# Side-chain replacements in a nanobody designed against a CspA-family stress protein

The target was a bacterial stress protein of the CspA family.

Target sequence: MATGKVKWFNESKGFGFISPSDGSADVFVHFSAIASDGGYRTLAEGQSVKYEVESGPKGPQATNVTPT

Starting nanobody, numbered sequentially along the chain: QVQLVESGGGSVQAGGSLRLSCAASGNTDSIDSMGWFRQGPGKEREGVASILILAGKPYYTDSVKGRFTISQDNAKNTIYLQMNSLKPEDTAMYFCAGTDEPIYSEPTAGDFDYWGRGTQVTVSS

Modelled complex:
């Protein structure tokens, strides 16, 4: 479980980056990784989130991203 | 349809510098990542650097970190590779590549769909 702030998120492309709280490298986030209870899957710049990091073929990415 | 055209290759003494350019044309709005690859004689094509266009985020293979810099001019649909402190082992055909997907790690050739014809870089000792 990691925490961070959304660095930016582009709604039309559906992806962005999270700046981790521990100062490590920014983590890629796709809109499909945003936890949803039926709401629109987007993130706002500066929004605090919790997430997990998983390794993928295109690089590490955030999963289970939820606002905090 | 995307076309990629490299330029800036040439011959240089070890320790020298070169700057490569890659201009993209055609349906470039779909491109999310661009990068540079190289292939030396008898070797497999290897990634050098990539850039995630929307973020301006560069990624490098370890062998070029600190020596090479990838950059972009989005108004011209062009990326660059500034190559400093060149070594004979940097001798290769350098290819520009692009893809319609965001790549957020070191470039791997299998992730890229569009390719230029390449430009030769030769570093003599």
């Amino acid at each position: 479980m990691a925490t961070g702030k959304v660095k930016w998120f582009n709604e039309s492309k559906g992806f962005g980056f999270i700046s981790p709280s521990d100062g490590s490298a920014d983590v890629f986030v796709h809109f499909s990784a945003i936890a949803s209870d039926g709401g629109y899957r987007t993130l706002a710049e500066g929004q605090s989130v919790k997430y997990e990091v998983e390794s993928g073929p295109k690089g590490p990415q955030a999963t289970n991203v939820t606002p905090t | 349809q995307v076309q990629l055209v490299e330029s800036g290759g040439g011959s240089v003494q070890a320790g020298g510098s070169l700057r490569l350019s890659c201009a993209a044309s055609g349906n470039t709005d779909s491109i999310d990542s661009m990068g540079w690859f190289r292939q030396g004689p008898g070797k497999e094509r290897e990634g050098v650097a990539s850039i995630l266009i929307l973020a301006g985020k560069p990624y490098y293979t370890d062998s070029v970190k600190g020596r090479f810099t990838i950059s972009q001019d989005n108004a011209k649909n062009t990326i660059y590779l500034q190559m400093n402190s060149l070594k004979p082992e940097d001798t290769a055909m350098y290819f520009c590549a692009g893809t319609d997907e965001p790549i957020y790690s070191e470039p791997t050739a299998g992730d890229f769909d569009y390719w230029g014809r390449g430009t030769q870089v030769t570093v003599s000792s």

All structures were computed rather than measured, so every effect on binding described here is a prediction.

## 1. K57F

Binder K57, in CDR2, lay against target F17 and formed a salt bridge with target D26, close to the like charge of target K7. The K57F mutant's affinity was estimated to be lower than that of the baseline, the best design so far. No reliable binding mode emerged. Phenylalanine removed the possible repulsion from K7, but losing the salt bridge probably cost more.

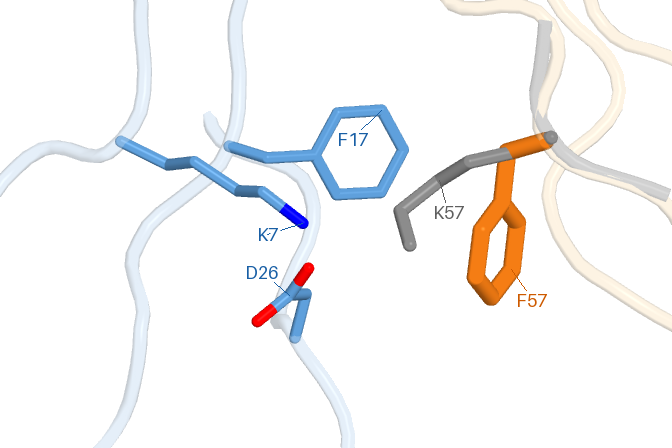
K57F overlaid on the baseline pose near target K7, F17 and D26, with the old side chain in gray, the new one in orange and target residues in blue. Throughout, dashed lines are the polar contacts of just the one model drawn; some don't hold up in repeat predictions, and the text doesn't count them.

## 2. P102T

Binder P102, in CDR3, rested on the rings of target F15 and F28. The predicted outcome of P102T was a less stable complex. The mutant could not be placed on the target with confidence. Proline offers a compact nonpolar surface and restrains the backbone, and the more polar, flexible threonine may have weakened both contributions.

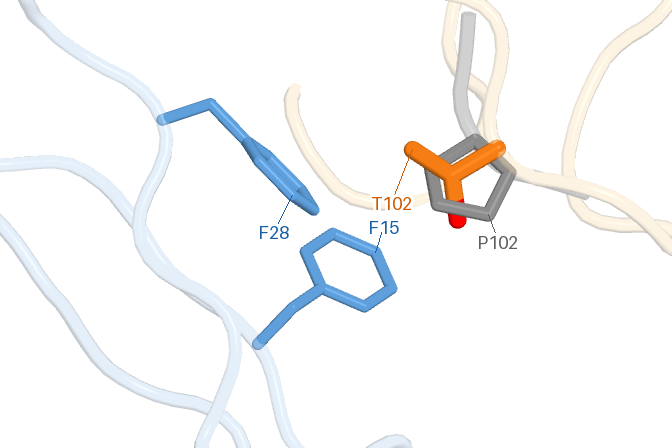
P102T with target F15 and F28.

## 3. L54S

Binder L54, in CDR2, contacted target W8, N10, K13 and F15. For the L54S mutant, the computed affinity declined. Its position on the target was uncertain. Serine was probably too short and polar to cover the aromatic surfaces of W8 and F15 as leucine had.

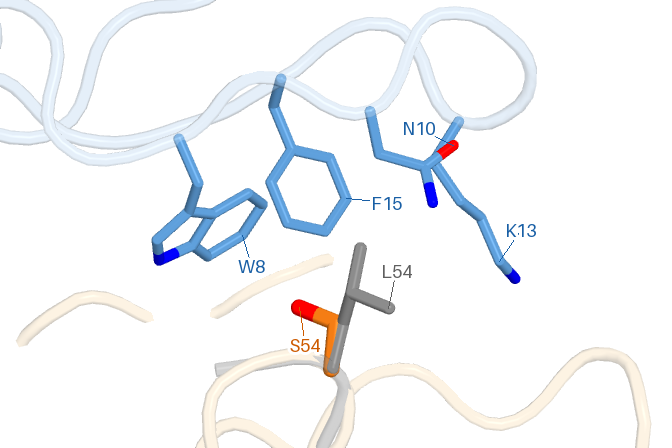
L54S overlaid on the baseline pose, with target W8, N10, K13 and F15.

## 4. P102Y

P102Y put an aromatic side chain in place of the binder proline that touched target F15 and F28. Predicted affinity decreased relative to the baseline. Modeling yielded no dependable complex. Although tyrosine can stack with phenylalanine, this result and P102T together suggested that the site depended on proline's compact shape or backbone restraint.

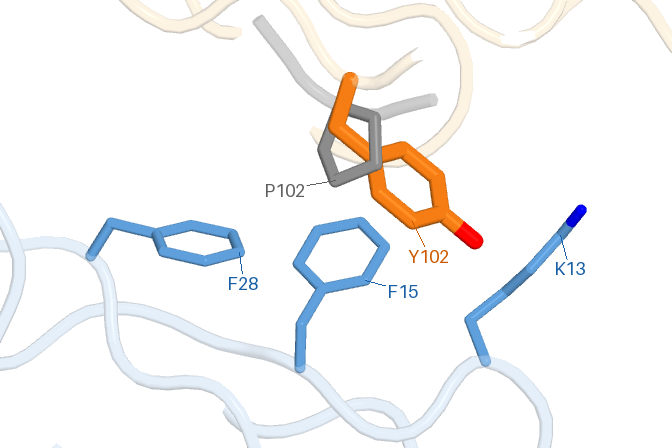
P102Y with target K13, F15 and F28.

## 5. A55L

Binder A55, in CDR2, placed its methyl group against target W8 and F17. If tested, A55L was expected to come out behind the baseline. The mutant had no well-defined pose. Leucine's nonpolar character suited these rings in principle, so its extra bulk was the likelier problem.

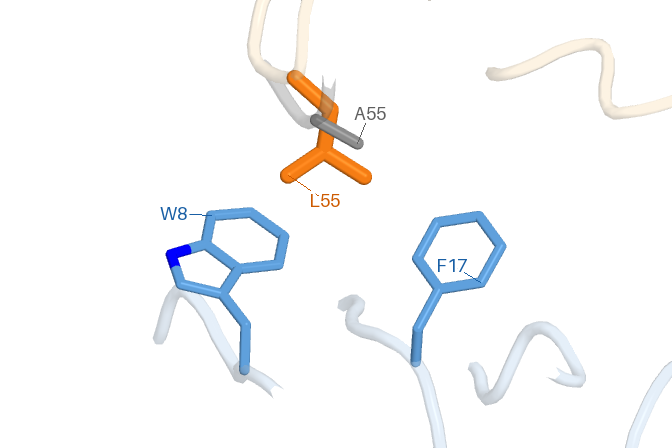
A55L with target W8 and F17.

## 6. S105R

Binder S105, in CDR3, hydrogen-bonded to the backbone of target K58, including through its own backbone. In predicted binding, S105R held a large advantage over the baseline. R105 gave up those bonds, formed one to the backbone of target P57 and lay along target K58 and G59. Its long side chain probably covered more of this target loop than serine could, despite bringing a positive charge near a lysine. S105R was carried forward into the baseline.

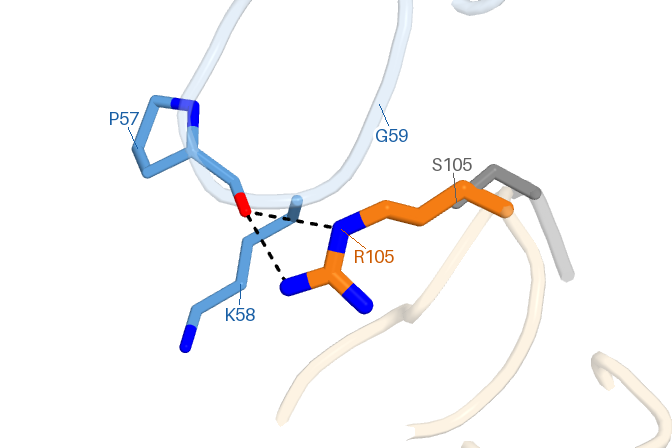
S105R with target P57, K58 and G59.

## 7. Y59F

Binder Y59, in CDR2, only grazed target F17, and Y59F removed its hydroxyl group. The mutant's affinity was estimated to fall below that of the S105R baseline. F59 made no consistent contact with the target, and binder K57 lost both its salt bridge to target D26 and its proximity to target K7. The tyrosine may therefore have acted indirectly, by helping to position K57.

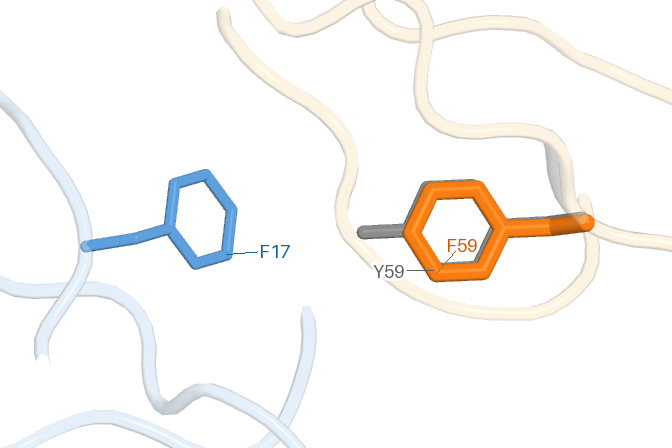
Y59F with target F17.

## 8. A55L

The replacement of binder A55, which touched target W8 and F17, with leucine was repeated on the S105R baseline. It was predicted to destabilize the complex severely. L55 still reached both rings, and binder D32 gained packing against target K13, but binder L52 and L54 both lost contact with target F15. Binder K57 also moved away from target K7. The larger side chain appeared to shift CDR2, keeping its own contacts at its neighbors' expense.

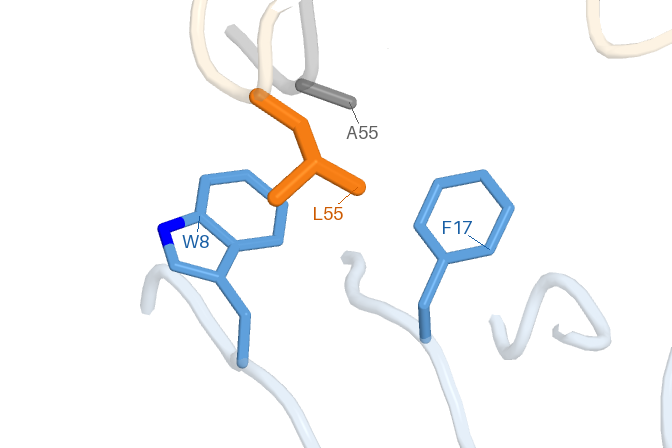
A55L on the S105R baseline, with target W8 and F17.

## 9. Y104D

Binder Y104, in CDR3, touched target F28 and the stretch from K58 to Q61. It also shared a backbone hydrogen bond with K58 and a further hydrogen bond with Q61. For Y104D, the modeled affinity declined sharply. No trustworthy arrangement of the complex was found. Aspartate might have complemented the charge of K58, but it probably could not replace the broad surface of the tyrosine ring.

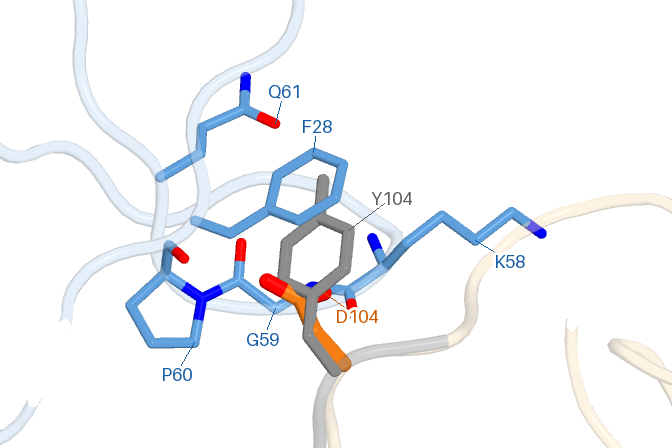
Y104D overlaid on the baseline pose, with target F28, K58, G59, P60 and Q61.

## 10. L54T

L54T placed threonine at the binder position where leucine met target W8, N10, K13 and F15. With the baseline as reference, predicted affinity decreased greatly. The binding mode was unresolved. Threonine has a methyl group that serine lacks, but it too was probably short of the reach and nonpolar surface needed to span W8 and F15.

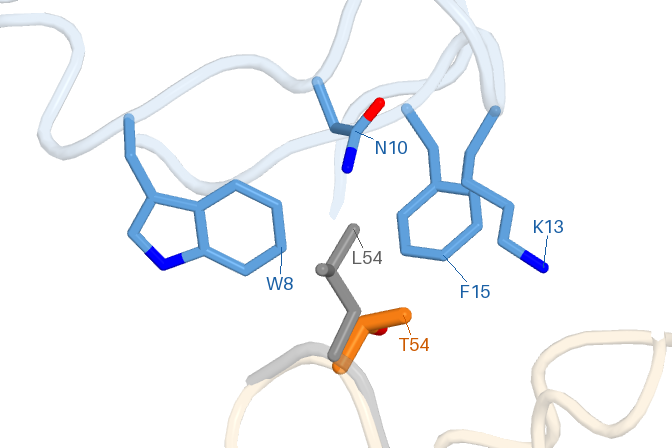
L54T with target W8, N10, K13 and F15.

## 11. L52K

Binder L52, in CDR2, sat against target F15 and F17. L52K was expected to finish far behind the baseline if tested. The mutant did not settle into a credible pose. Lysine can interact with aromatic rings, but here the cost of burying its charge and losing leucine's branched shape probably dominated.

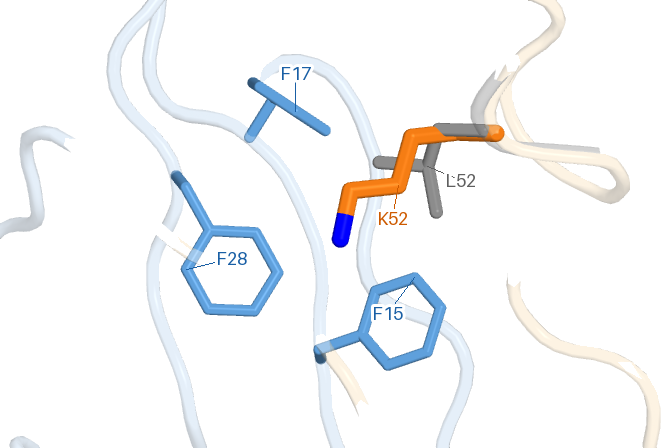
L52K overlaid on the baseline pose, with target F15, F17 and F28.

## 12. Y59R

Y59R exchanged the binder tyrosine at the edge of target F17 for a flexible, positively charged residue. The computed binding comparison strongly favored the baseline. The mutant's placement was unreliable, and the slight contact made by Y59 did not explain so large an effect. As with Y59F, a loss of support for neighboring CDR2 residues was possible.

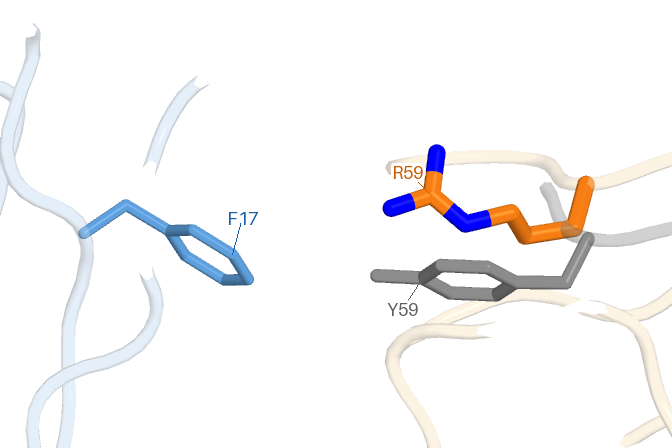
Y59R with target F17.

## 13. A55V

A55V added two methyl groups to the binder alanine that contacted target W8 and F17. The mutant's affinity was estimated to be much lower than the baseline's. No convincing complex was obtained. Valine branches next to the backbone, and even this modest enlargement may have crowded the rings or strained the binder loop.

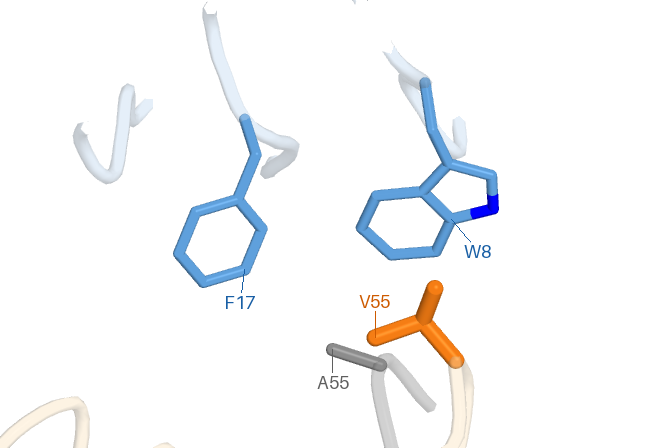
A55V with target W8 and F17.

## 14. K57P

In the baseline, binder K57 lay against target F17 and D26, formed a salt bridge with D26 and remained near target K7. The modeled outcome of K57P was a greatly destabilized complex. The new proline touched only F17, and binder A55 lost its contacts with target W8 and F17. Like phenylalanine, proline could not pair with D26, and its rigid backbone may also have reshaped CDR2.

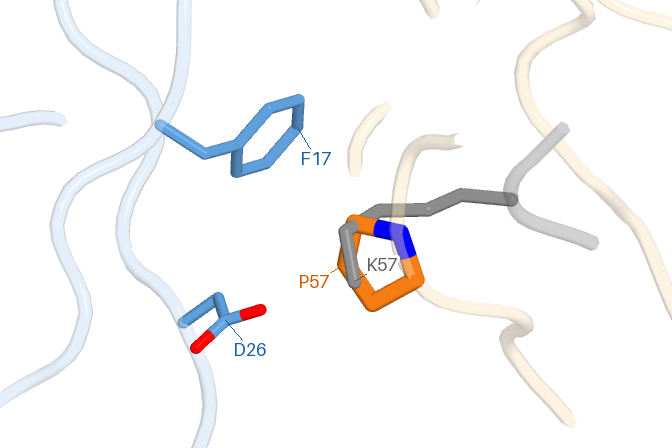
K57P with target F17 and D26.

## 15. A55Y

A55Y introduced a large ring bearing a hydroxyl where binder A55 met target W8 and F17. For this mutant, predicted affinity declined. Y55 contacted target K7, W8 and F17 and hydrogen-bonded to K7 and D26. Binder K57, however, left the vicinity of K7 and lost its F17 contact and D26 salt bridge. The tyrosine seemed to displace the lysine, and its new bonds may explain why the loss was smaller than with leucine or valine on the same baseline.

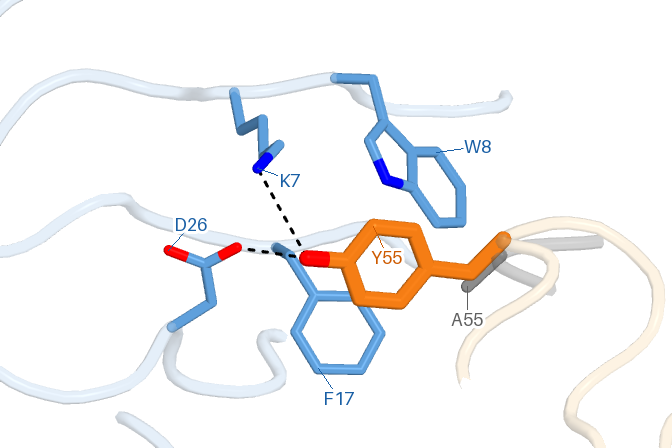
A55Y with target K7, W8, F17 and D26.

## 16. D111L

Binder D111, in CDR3, formed a salt bridge with target K58. Following D111L, predicted affinity increased relative to the baseline. L111 made only glancing contact with target P57 and K58, which did not by itself explain the gain. Because binder E101 also paired with K58, the aspartate may have been redundant, and leucine may have been easier to shield from water. D111L was carried forward alongside S105R.

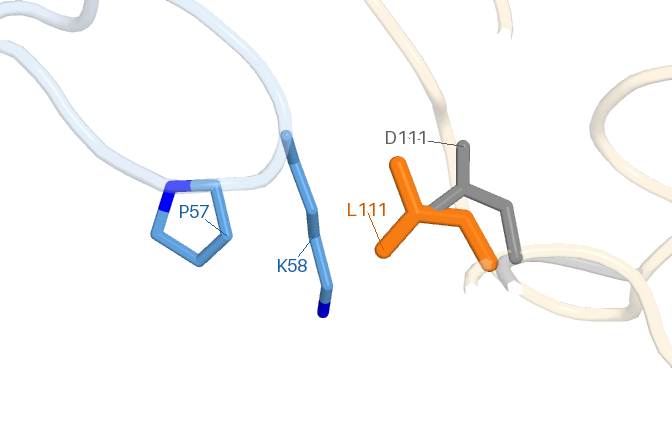
D111L with target P57 and K58.

## 17. L54Y

L54Y enlarged the binder side chain that touched target W8, N10, K13 and F15. In a test, it was expected to trail the S105R/D111L baseline. Y54 stayed against W8 and N10 and gained a hydrogen bond to N10, but no longer reached K13 or F15. Binder A55 also lost contact with target F17, and binder K57 its packing against target D26. The ring apparently fitted less well than leucine and disturbed the rest of CDR2.

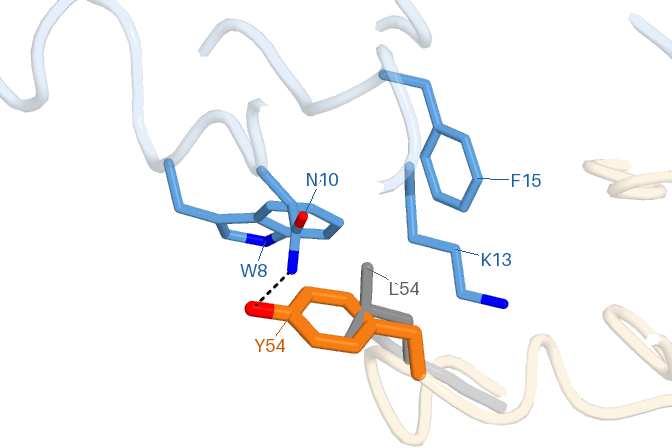
L54Y with target W8, N10, K13 and F15.

## Final design and interface preferences

The best design overall was S105R/D111L. It was predicted to bind far better than the starting nanobody, and its interface was modeled with moderate confidence.

Final sequence: QVQLVESGGGSVQAGGSLRLSCAASGNTDSIDSMGWFRQGPGKEREGVASILILAGKPYYTDSVKGRFTISQDNAKNTIYLQMNSLKPEDTAMYFCAGTDEPIYREPTAGLFDYWGRGTQVTVSS

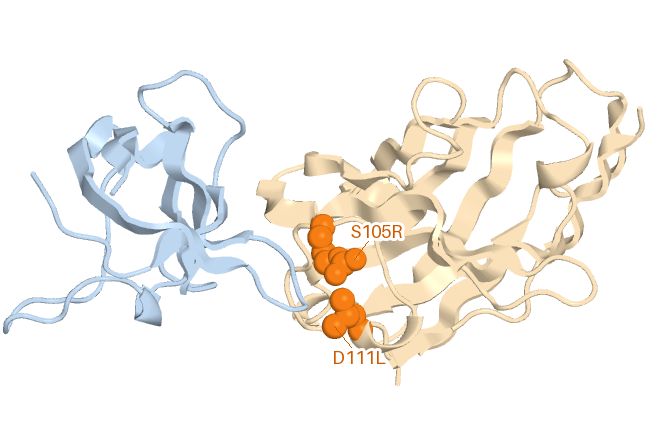
The final complex, with the target in pale blue, the binder in pale orange and the side chains that differ from the start as orange spheres.

The predictions favored closely fitting nonpolar side chains over the aromatic strand residues of the target, W8, F15, F17 and F28. On the binder, these were leucines at 52 and 54, a small alanine at 55 and proline at 102. Binder Y104 linked this patch to target K58 through Q61, and Y59 was preferred despite its marginal contact.

Around the patch, the models favored binder K57 paired with target D26. They also retained salt bridges from binder D32 to target K13 and from binder E101 to target K58, and contact between binder I103 and K58, although those three binder positions were not varied. Both predicted gains came beside the target's P57–G59 loop, from a long arginine at binder 105 and a nonpolar leucine at 111. In the final model, R105 kept its contacts with K58 and G59 but not its hydrogen bond to P57.

The predictions argued against short polar or charged replacements over the aromatic patch, extra bulk at binder 54, 55 or 102, and changes that broke the salt bridge to target D26. New hydrogen bonds did not appear to compensate when neighboring binder residues lost their contacts.